# A minibinder for a DUF4251 protein from Bacteroides pyogenes

The site on this DUF4251 domain-containing protein from Bacteroides pyogenes posed a problem of mixed chemistry. Charged and nonpolar side chains lay close together, so a partner had to cover the greasy groups without stranding the polar ones away from water.

Target sequence: MKAKRHLFIALFGFGIGIATLSGQNKKEKKELKKEAVTGVLESANYKINVDAALPMGGQYITLSTPYSLEVKNDSLFSYLPYYGRAYNIPYGGGKGLIFNALIENYRMDIHPKGNAAIRFSARSPEDYCNFNIKVFDNGSVTIDVTMQKRQAISFRGEIALDN

Starting minibinder, 67 residues: DDDDAEDNAPNVLSAWPYWINDGTIAKIFYLKSPGFKYKVRYYKDGKLHIIYLHSEDDLDAFLEELN

Backbone model:
């Protein structure tokens, strides 16, 4: 008599499958994080949590205050400290890099490996700031800020992955 | 291509291709937004490029730069 073969999944190697699955889970988690980072960047809505400042002169400063840089469409919300020399001091002093502004000339490129480079400008009350942001596929971030009236400063941090 | 899921975003009013002189095909999005009015998206040198622009004048200047 003709018999139709039922689809049958053998459970052999379940122990081996667990070990292989454990290795695949590590790779899958890494790839999911990479995709989450890319998706957040492509949305043009992201927040960078900043944990270090690197002013010119090489003095690394660990930051315990929850400083951040947030991009929300064409709005920049900058909450960053400043350390360094000012070339031209505005009348009335300044607030470092704590300001909100419209973003200008926003450009982003995303490498196939998931690293991204973001460049834009924003005008603070005190300076015209150019931001060069590198985002790595693990969510680590470097922020380079160049300005007309003050020495450049860099920051380190991580991109927030909201869940 | 024309199946781009990005066309389904609620803030996109229209989208069209733009041919760059090097043969690259960019996609231009007109946005319902008080801020950035235009988005340009294209692949070049193995990278995805995304540019946001405030105005048609800025878009025209960028497209000339791109060529």
């Amino acid at each position: 008599m003709k018999a139709k073969r039922h689809l049958f999944i053998a459970l052999f190697g379940f122990g081996i499958g667990i070990a292989t699955l454990s290795g695949q889970n590590k790779k899958e988690k890494k790839e999911l994080k990479k995709e989450a980072v890319t998706g957040v960047l492509e949305s043009a809505n992201y927040k960078i949590n900043v944990d270090a400042a690197l002013p010119m002169g090489g003095q690394y400063i660990t930051l315990s205050t929850p400083y951040s840089l947030e991009v929300k469409n064409d709005s920049l919300f900058s909450y960053l400290p400043y350390y360094g020399r000012a070339y031209n001091i505005p009348y009335g002093g300044g607030k470092g890099l704590i300001f909100n502004a419209l973003i200008e000339n926003y450009r982003m490129d995303i490498h196939p490996k998931g690293n991204a480079a973001i460049r834009f400008s924003a005008r603070s009350p005190e300076d015209y700031c150019n931001f060069n942001i590198k985002v790595f596929d693990n969510g680590s971030v470097t922020i380079d800020v160049t300005m007309q009236k003050r020495q450049a400063i860099s920051f380190r941090g991580e991109i927030a992955l909201d869940n | 291509d024309d199946d781009d899921a990005e066309d389904n975003a609620p803030n996109v009013l229209s989208a069209w291709p733009y041919w760059i002189n090097d043969g690259t095909i960019a996609k231009i999005f007109y946005l319902k937004s008080p801020g950035f009015k235009y988005k340009v998206r294209y692949y070049k040198d193995g990278k995805l490029h995304i540019i946001y622009l405030h105005s048609e004048d800025d878009l025209d200047a960028f497209l000339e730069e791109l060529n």

All structures and binding effects described here were computed, not measured. Each candidate was compared with the incumbent, the best design up to that point.

## H49K

The first candidate replaced H49, on the binder's fourth strand, with lysine. The starting design could not be placed reliably on the target, so the histidine's contacts were unknown. H49K was evaluated for its effect on binding, and the prediction was neutral. Placement stayed uncertain, and the start remained the incumbent.

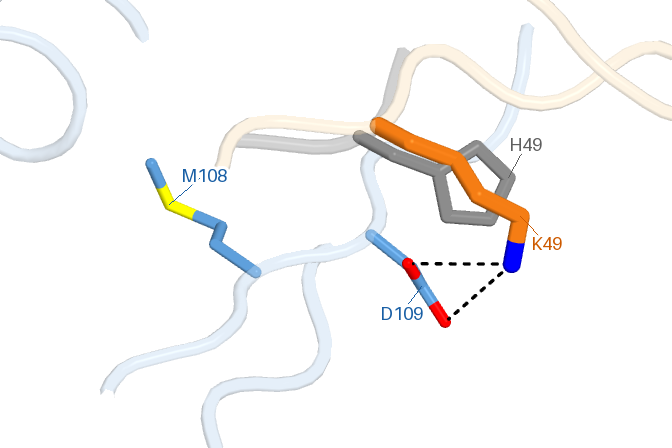
H49K is shown with the old side chain in gray, the new in orange, and target M108 and D109 in blue. Each close-up shows one of several predicted models, with close polar atoms joined by dashes; a bond that most other predictions lack is treated as absent in the text.

## Y43K

Binder Y43, on the third strand, likewise had no assignable partners. For Y43K, the computed consequence was that binding held about level. The complex was still undefined, and the substitution was dropped.

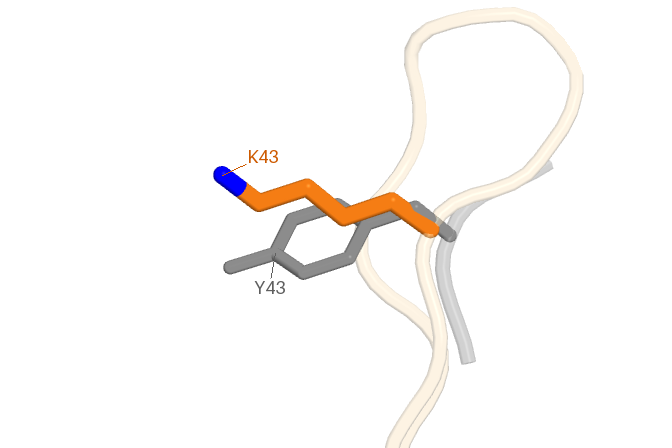
Y43K is shown with no target residue close enough to draw.

## Y52M

Y52M exchanged a fourth-strand tyrosine of unknown contacts for a flexible thioether. It tended to improve predicted binding, and this candidate became the incumbent.

The binder now took a definite position, with M52 lying against target Y106 and their backbones hydrogen-bonded. Methionine may have fitted these surroundings more easily, helping the two strands to pair.

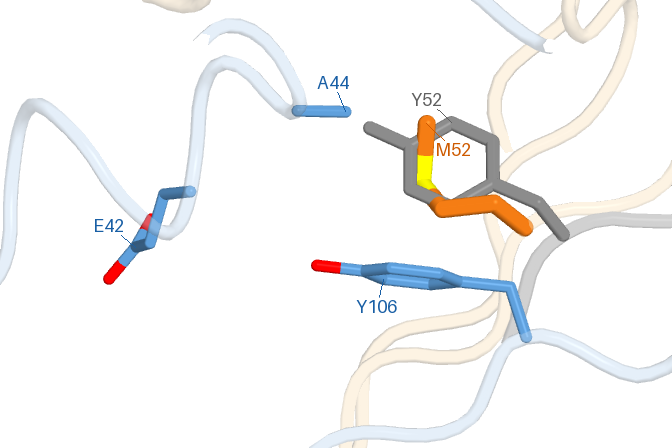
Y52M is shown with target E42, A44 and Y106.

## W19T

Binder W19, on the first strand, made no lasting contact with the target. The model said W19T left the interface about as strong, and it was not kept. Threonine also found no partner. Elsewhere, binder R41 gained a salt bridge to target E42, while binder F36 lost contact with target A44.

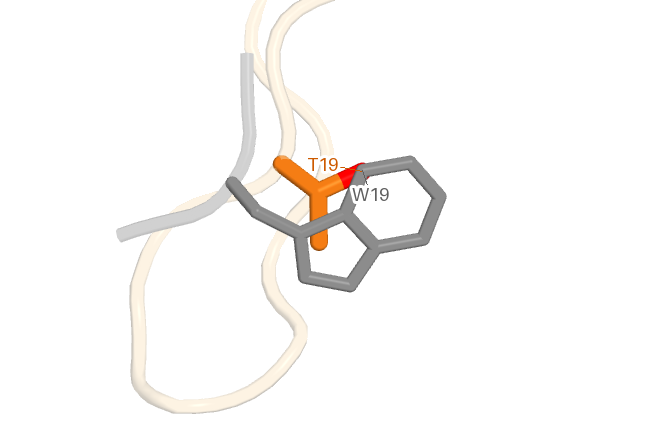
W19T is shown with no target residue within drawing range.

## F36Y

F36Y added a hydroxyl to a binder loop residue nestled among target A44, N73, D74, I103 and Y106. The sequence containing it was predicted to bind far more loosely and was set aside. No dependable arrangement remained, suggesting that this version of the interface could not accommodate the extra polar group.

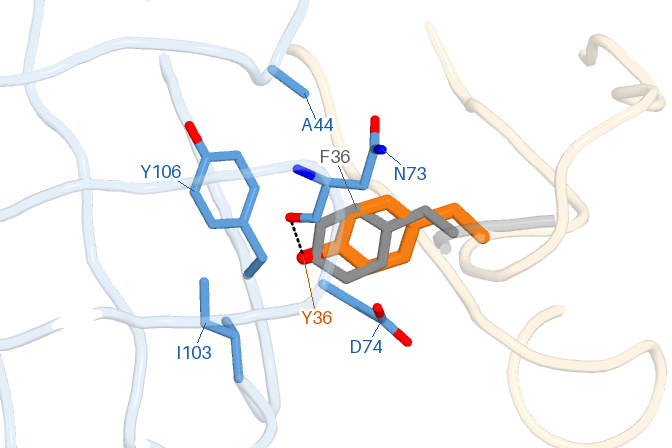
F36Y is shown with target A44, N73, D74, I103 and Y106.

## I51Q

Binder I51, on the fourth strand, rested against target R107. Our calculations indicated that I51Q disfavored complex formation, so isoleucine stayed.

Glutamine kept that contact and added a hydrogen bond to the backbone of target Y106. However, binder H54 lost its contact with target L102 and its hydrogen bond to the backbone of target I103, and binder F36 parted from target A44. The new bond apparently did not repay these losses.

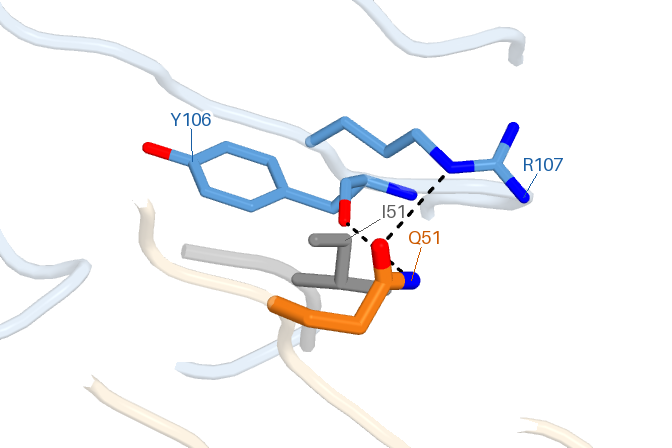
I51Q is shown with target Y106 and R107.

## F62V

Binder F62, on the second helix, also leaned on target R107. When F62V was evaluated, the predicted effect was favorable, and it joined M52 in the incumbent.

Valine only grazed R107, and binder F36 lost contact with target A44. These changes did not explain the gain, although a smaller side chain may have let the helix settle better.

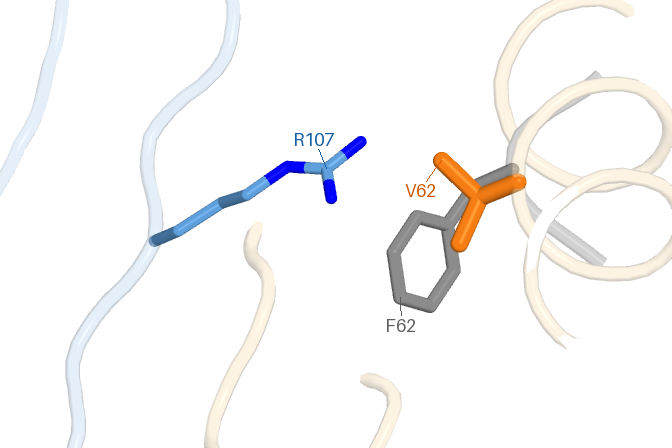
F62V is shown with target R107.

## L48Y and I50S

On the binder's fourth strand, L48 touched target I110, and I50 touched target E42 and M108. Their backbones were hydrogen-bonded to I110 and M108, respectively. For L48Y with I50S, the modelled consequence was worse binding, and neither was kept.

Both backbone bonds survived, but the tyrosine lay against target P112 instead of I110, and serine touched only M108. Poorer nonpolar coverage was a plausible cause, though neither substitution was tested alone.

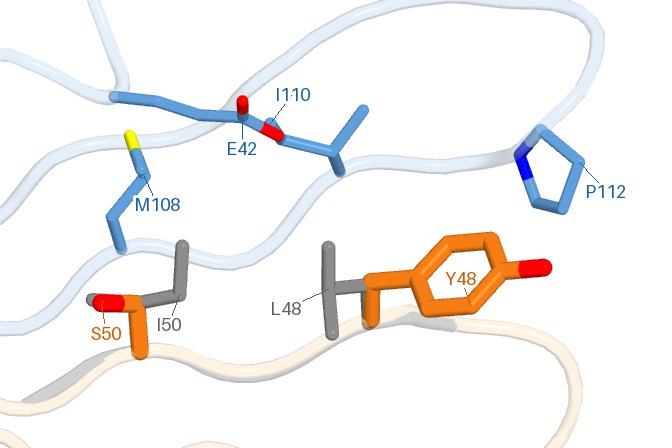
L48Y and I50S are shown with target E42, M108, I110 and P112.

## M52H

M52H put an imidazole on the fourth strand, where methionine met target Y106 through both packing and a backbone hydrogen bond. It tended to worsen predicted binding greatly, and the incumbent stood.

Histidine preserved both interactions, while binder H54 lost a hydrogen bond to target D74. The contacts accounted only partly for so large a penalty.

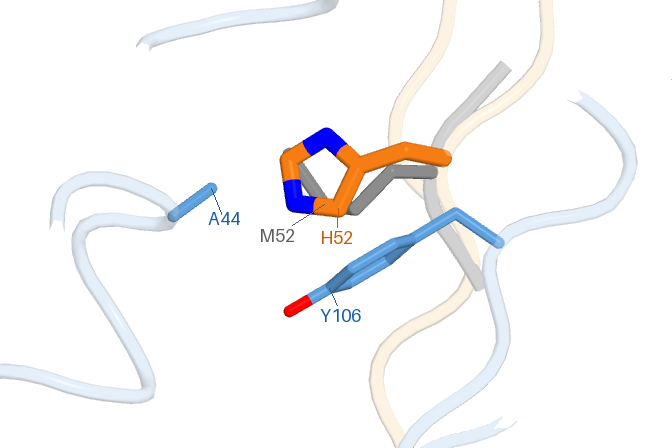
M52H is shown with target A44 and Y106.

## A5E

Binder A5, in the first helix, had no persistent target partner. According to the model, A5E left the interface intact. Glutamate was equally unengaged, which probably explained the indifference, and alanine was retained.

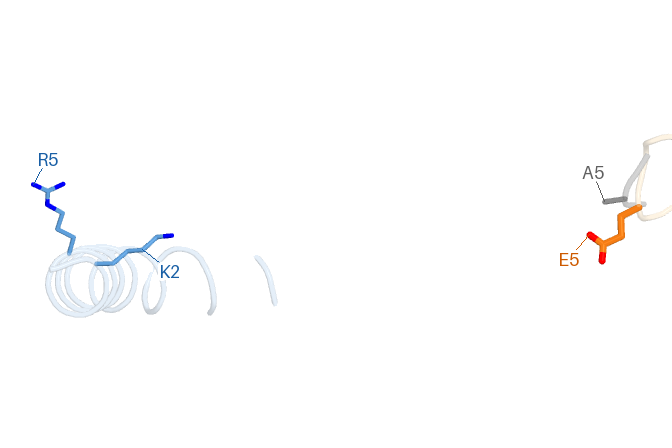
A5E is shown with target K2 and R5.

## M52T

M52T placed a short, branched side chain at the strand position paired with target Y106. This sequence was computed to bind far more loosely and was discarded. The binder no longer had a well-defined position, perhaps because threonine lacked the reach and nonpolar surface of methionine.

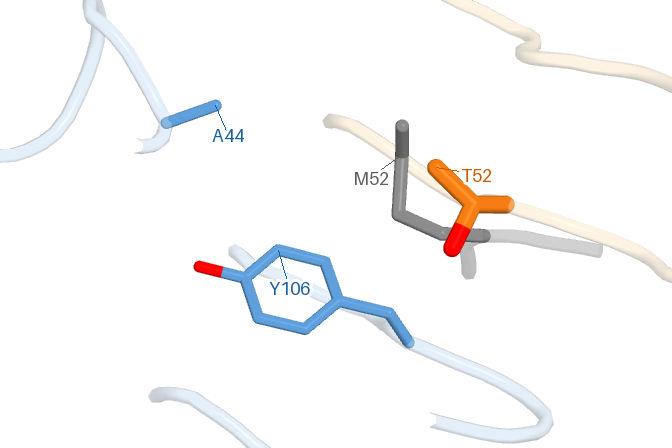
M52T is shown with target A44 and Y106.

## G35R and H54Y

Among the binder's loop residues, G35 brushed target N73 and D74. Binder H54 lay against target D74 and L102 and hydrogen-bonded to D74 and the I103 backbone. Our calculations indicated that G35R with H54Y strongly disfavored complex formation, and both were rejected.

The candidate could not be placed reliably. Losing either glycine's flexibility or histidine's hydrogen bonds could have been responsible.

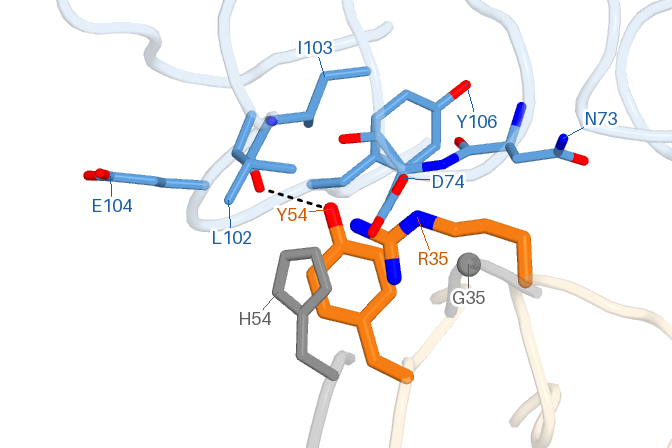
G35R and H54Y are shown with target N73, D74, L102, I103, E104 and Y106.

## F36N

In the incumbent, loop residue F36 contacted target N73, D74, I103 and Y106. F36N was evaluated, and the prediction was strongly unfavorable, so phenylalanine stayed. No trustworthy complex emerged, presumably because a small amide could not replace the ring's broad surface.

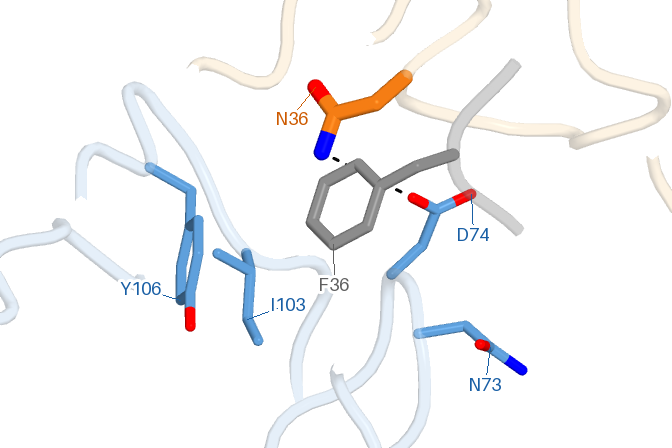
F36N is shown with target N73, D74, I103 and Y106.

## V62W

Binder V62 made only glancing contact with target R107 from the second helix. For V62W, the expected consequence was worse binding, and valine was kept. Despite its size, tryptophan found no stable target contact, consistent with this position preferring a compact residue.

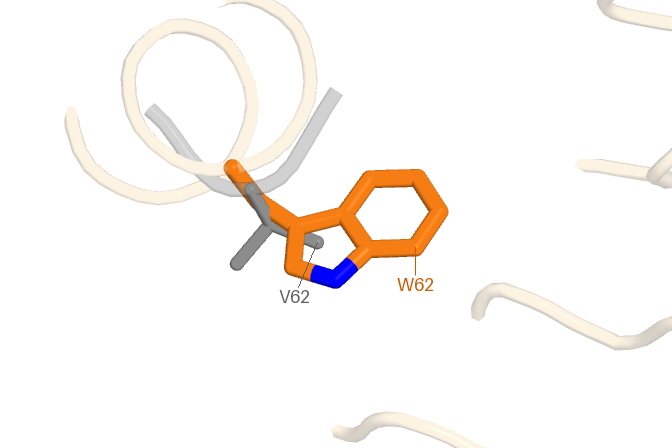
V62W is shown with the old binder laid onto the new pose and no target residue near enough to draw.

## K47I and L48K

K47I and L48K together moved a positive charge one place along the fourth strand. Binder K47 had touched target D109 and H111, while L48 had packed and paired with target I110. The combination tended to improve predicted binding greatly, and both substitutions entered the incumbent.

Those contacts all persisted, and K48 added a salt bridge to target E42. Binder H49 gained a hydrogen bond to target D109, while binder I50 lost touch with E42. Lysine probably suited position 48 because its hydrocarbon stem could cover I110 while its amine reached the glutamate. The contribution of each substitution was not separated.

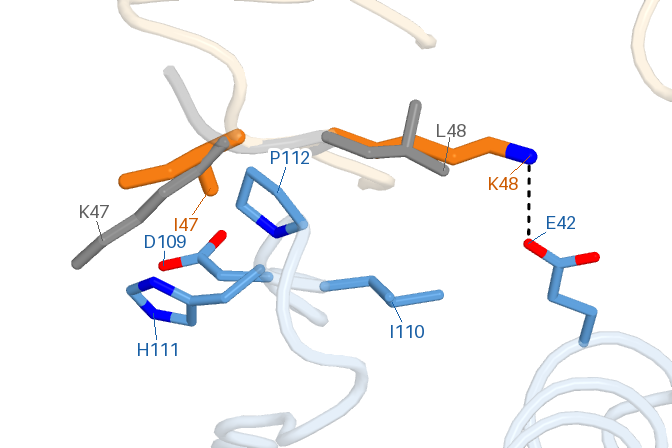
K47I and L48K are shown with target E42, D109, I110, H111 and P112.

## F36Y and M52Y

Binder loop residue F36 touched target N73, D74, I103 and Y106, and strand residue M52 also met Y106. The model said F36Y with M52Y left the interface about as strong, so the incumbent stood.

Binder Y36 hydrogen-bonded to the backbone of target N73 but gave up I103, while Y52 kept methionine's interactions. Binder L53 gained contact with target N105, and binder I50 lost its packing with target M108. Each tyrosine had been the poorer option earlier, so their tolerance here may have reflected mutual adjustment or support from I47 and K48.

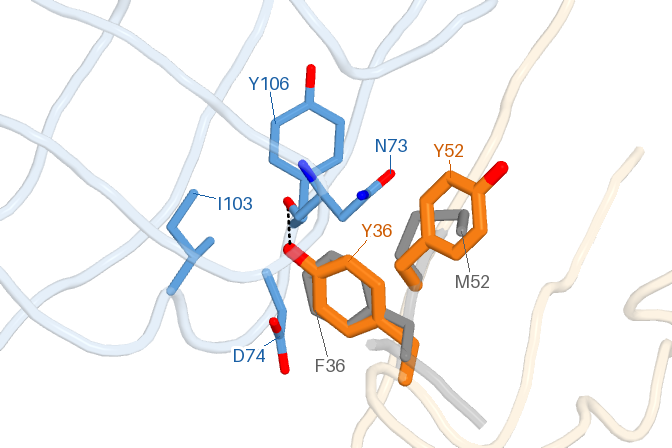
F36Y and M52Y are shown with target N73, D74, I103 and Y106.

## I20L and I47E

Binder I20, on the first strand, had no regular target contact, whereas I47, on the fourth, lay against target D109 and H111. The sequence containing I20L and I47E was predicted to bind far more loosely and was not adopted.

The binder shifted, with L20 still unengaged and E47 now against target P112. Binder F36 left target N73, D74 and I103 and picked up A44 and M108, while binder P34 met N73. Repulsion between E47 and target D109 was a plausible cause, although an effect of I20L could not be excluded.

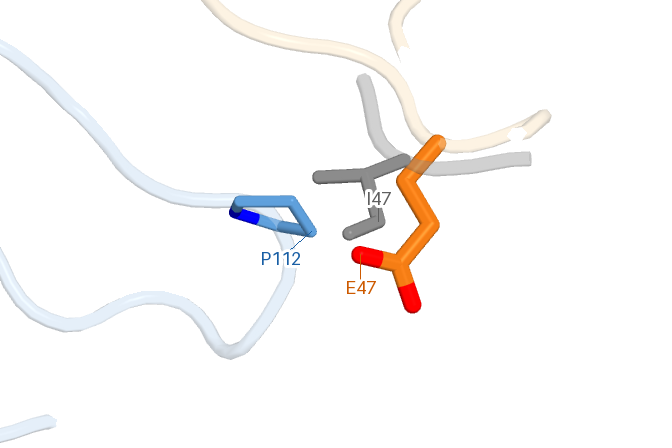
I47E is shown with target P112, the old binder being laid onto the new pose.

## Y30R

Binder Y30, on the second strand, did not consistently touch the target. Our calculations indicated that Y30R was neutral toward complex formation, and it was not carried forward. Arginine also found no partner, as expected of a position outside the interface.

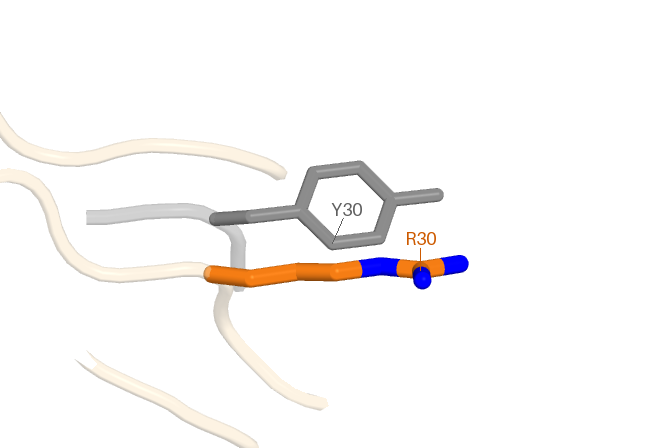
Y30R is shown with no target residue close enough to include.

## The design carrying K47I, L48K, Y52M and F62V

The best design combined these four substitutions. It ranked far above the start in predicted binding, and its interface was modelled with confidence.

Final sequence: DDDDAEDNAPNVLSAWPYWINDGTIAKIFYLKSPGFKYKVRYYKDGIKHIIMLHSEDDLDAVLEELN

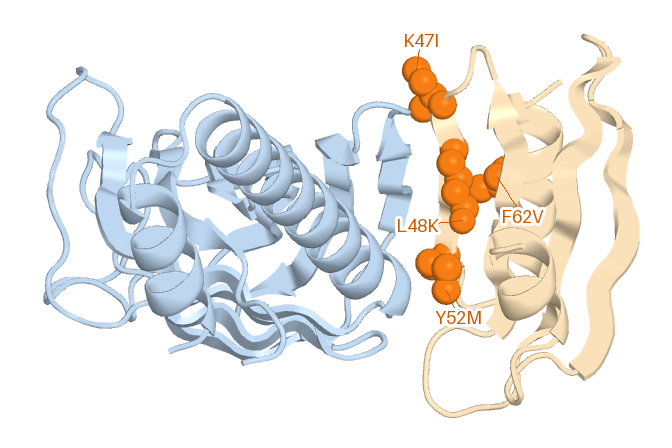
The final complex is shown with the target in pale blue, the binder in pale orange, and side chains differing from the start as orange spheres.

## What this target wants from a binder

The predictions favored a strand whose backbone paired at binder positions 48, 50 and 52 with target I110, M108 and Y106. Along it they favored nonpolar I47 together with K48, which reached target E42, then H49 bonded to target D109, isoleucines at 50 and 51, and methionine at 52.

Around that strand, the preferred binder set an aromatic ring at 36 against target N73, D74, I103 and Y106. It also held H54 to the backbone of target I103, bridged E65 to target R107, and kept a compact residue at 62.

The calculations argued against smaller polar residues at binder positions 36 and 52, glutamine at 51 and bulky rings at 62. Evidence against an acid at 47, tyrosine at 48 or 54, serine at 50 and arginine at 35 came only from paired substitutions. Tyrosines at 36 and 52 matched the preferred residues only when introduced together alongside I47 and K48, so the predictions favored phenylalanine and methionine as the safer choices.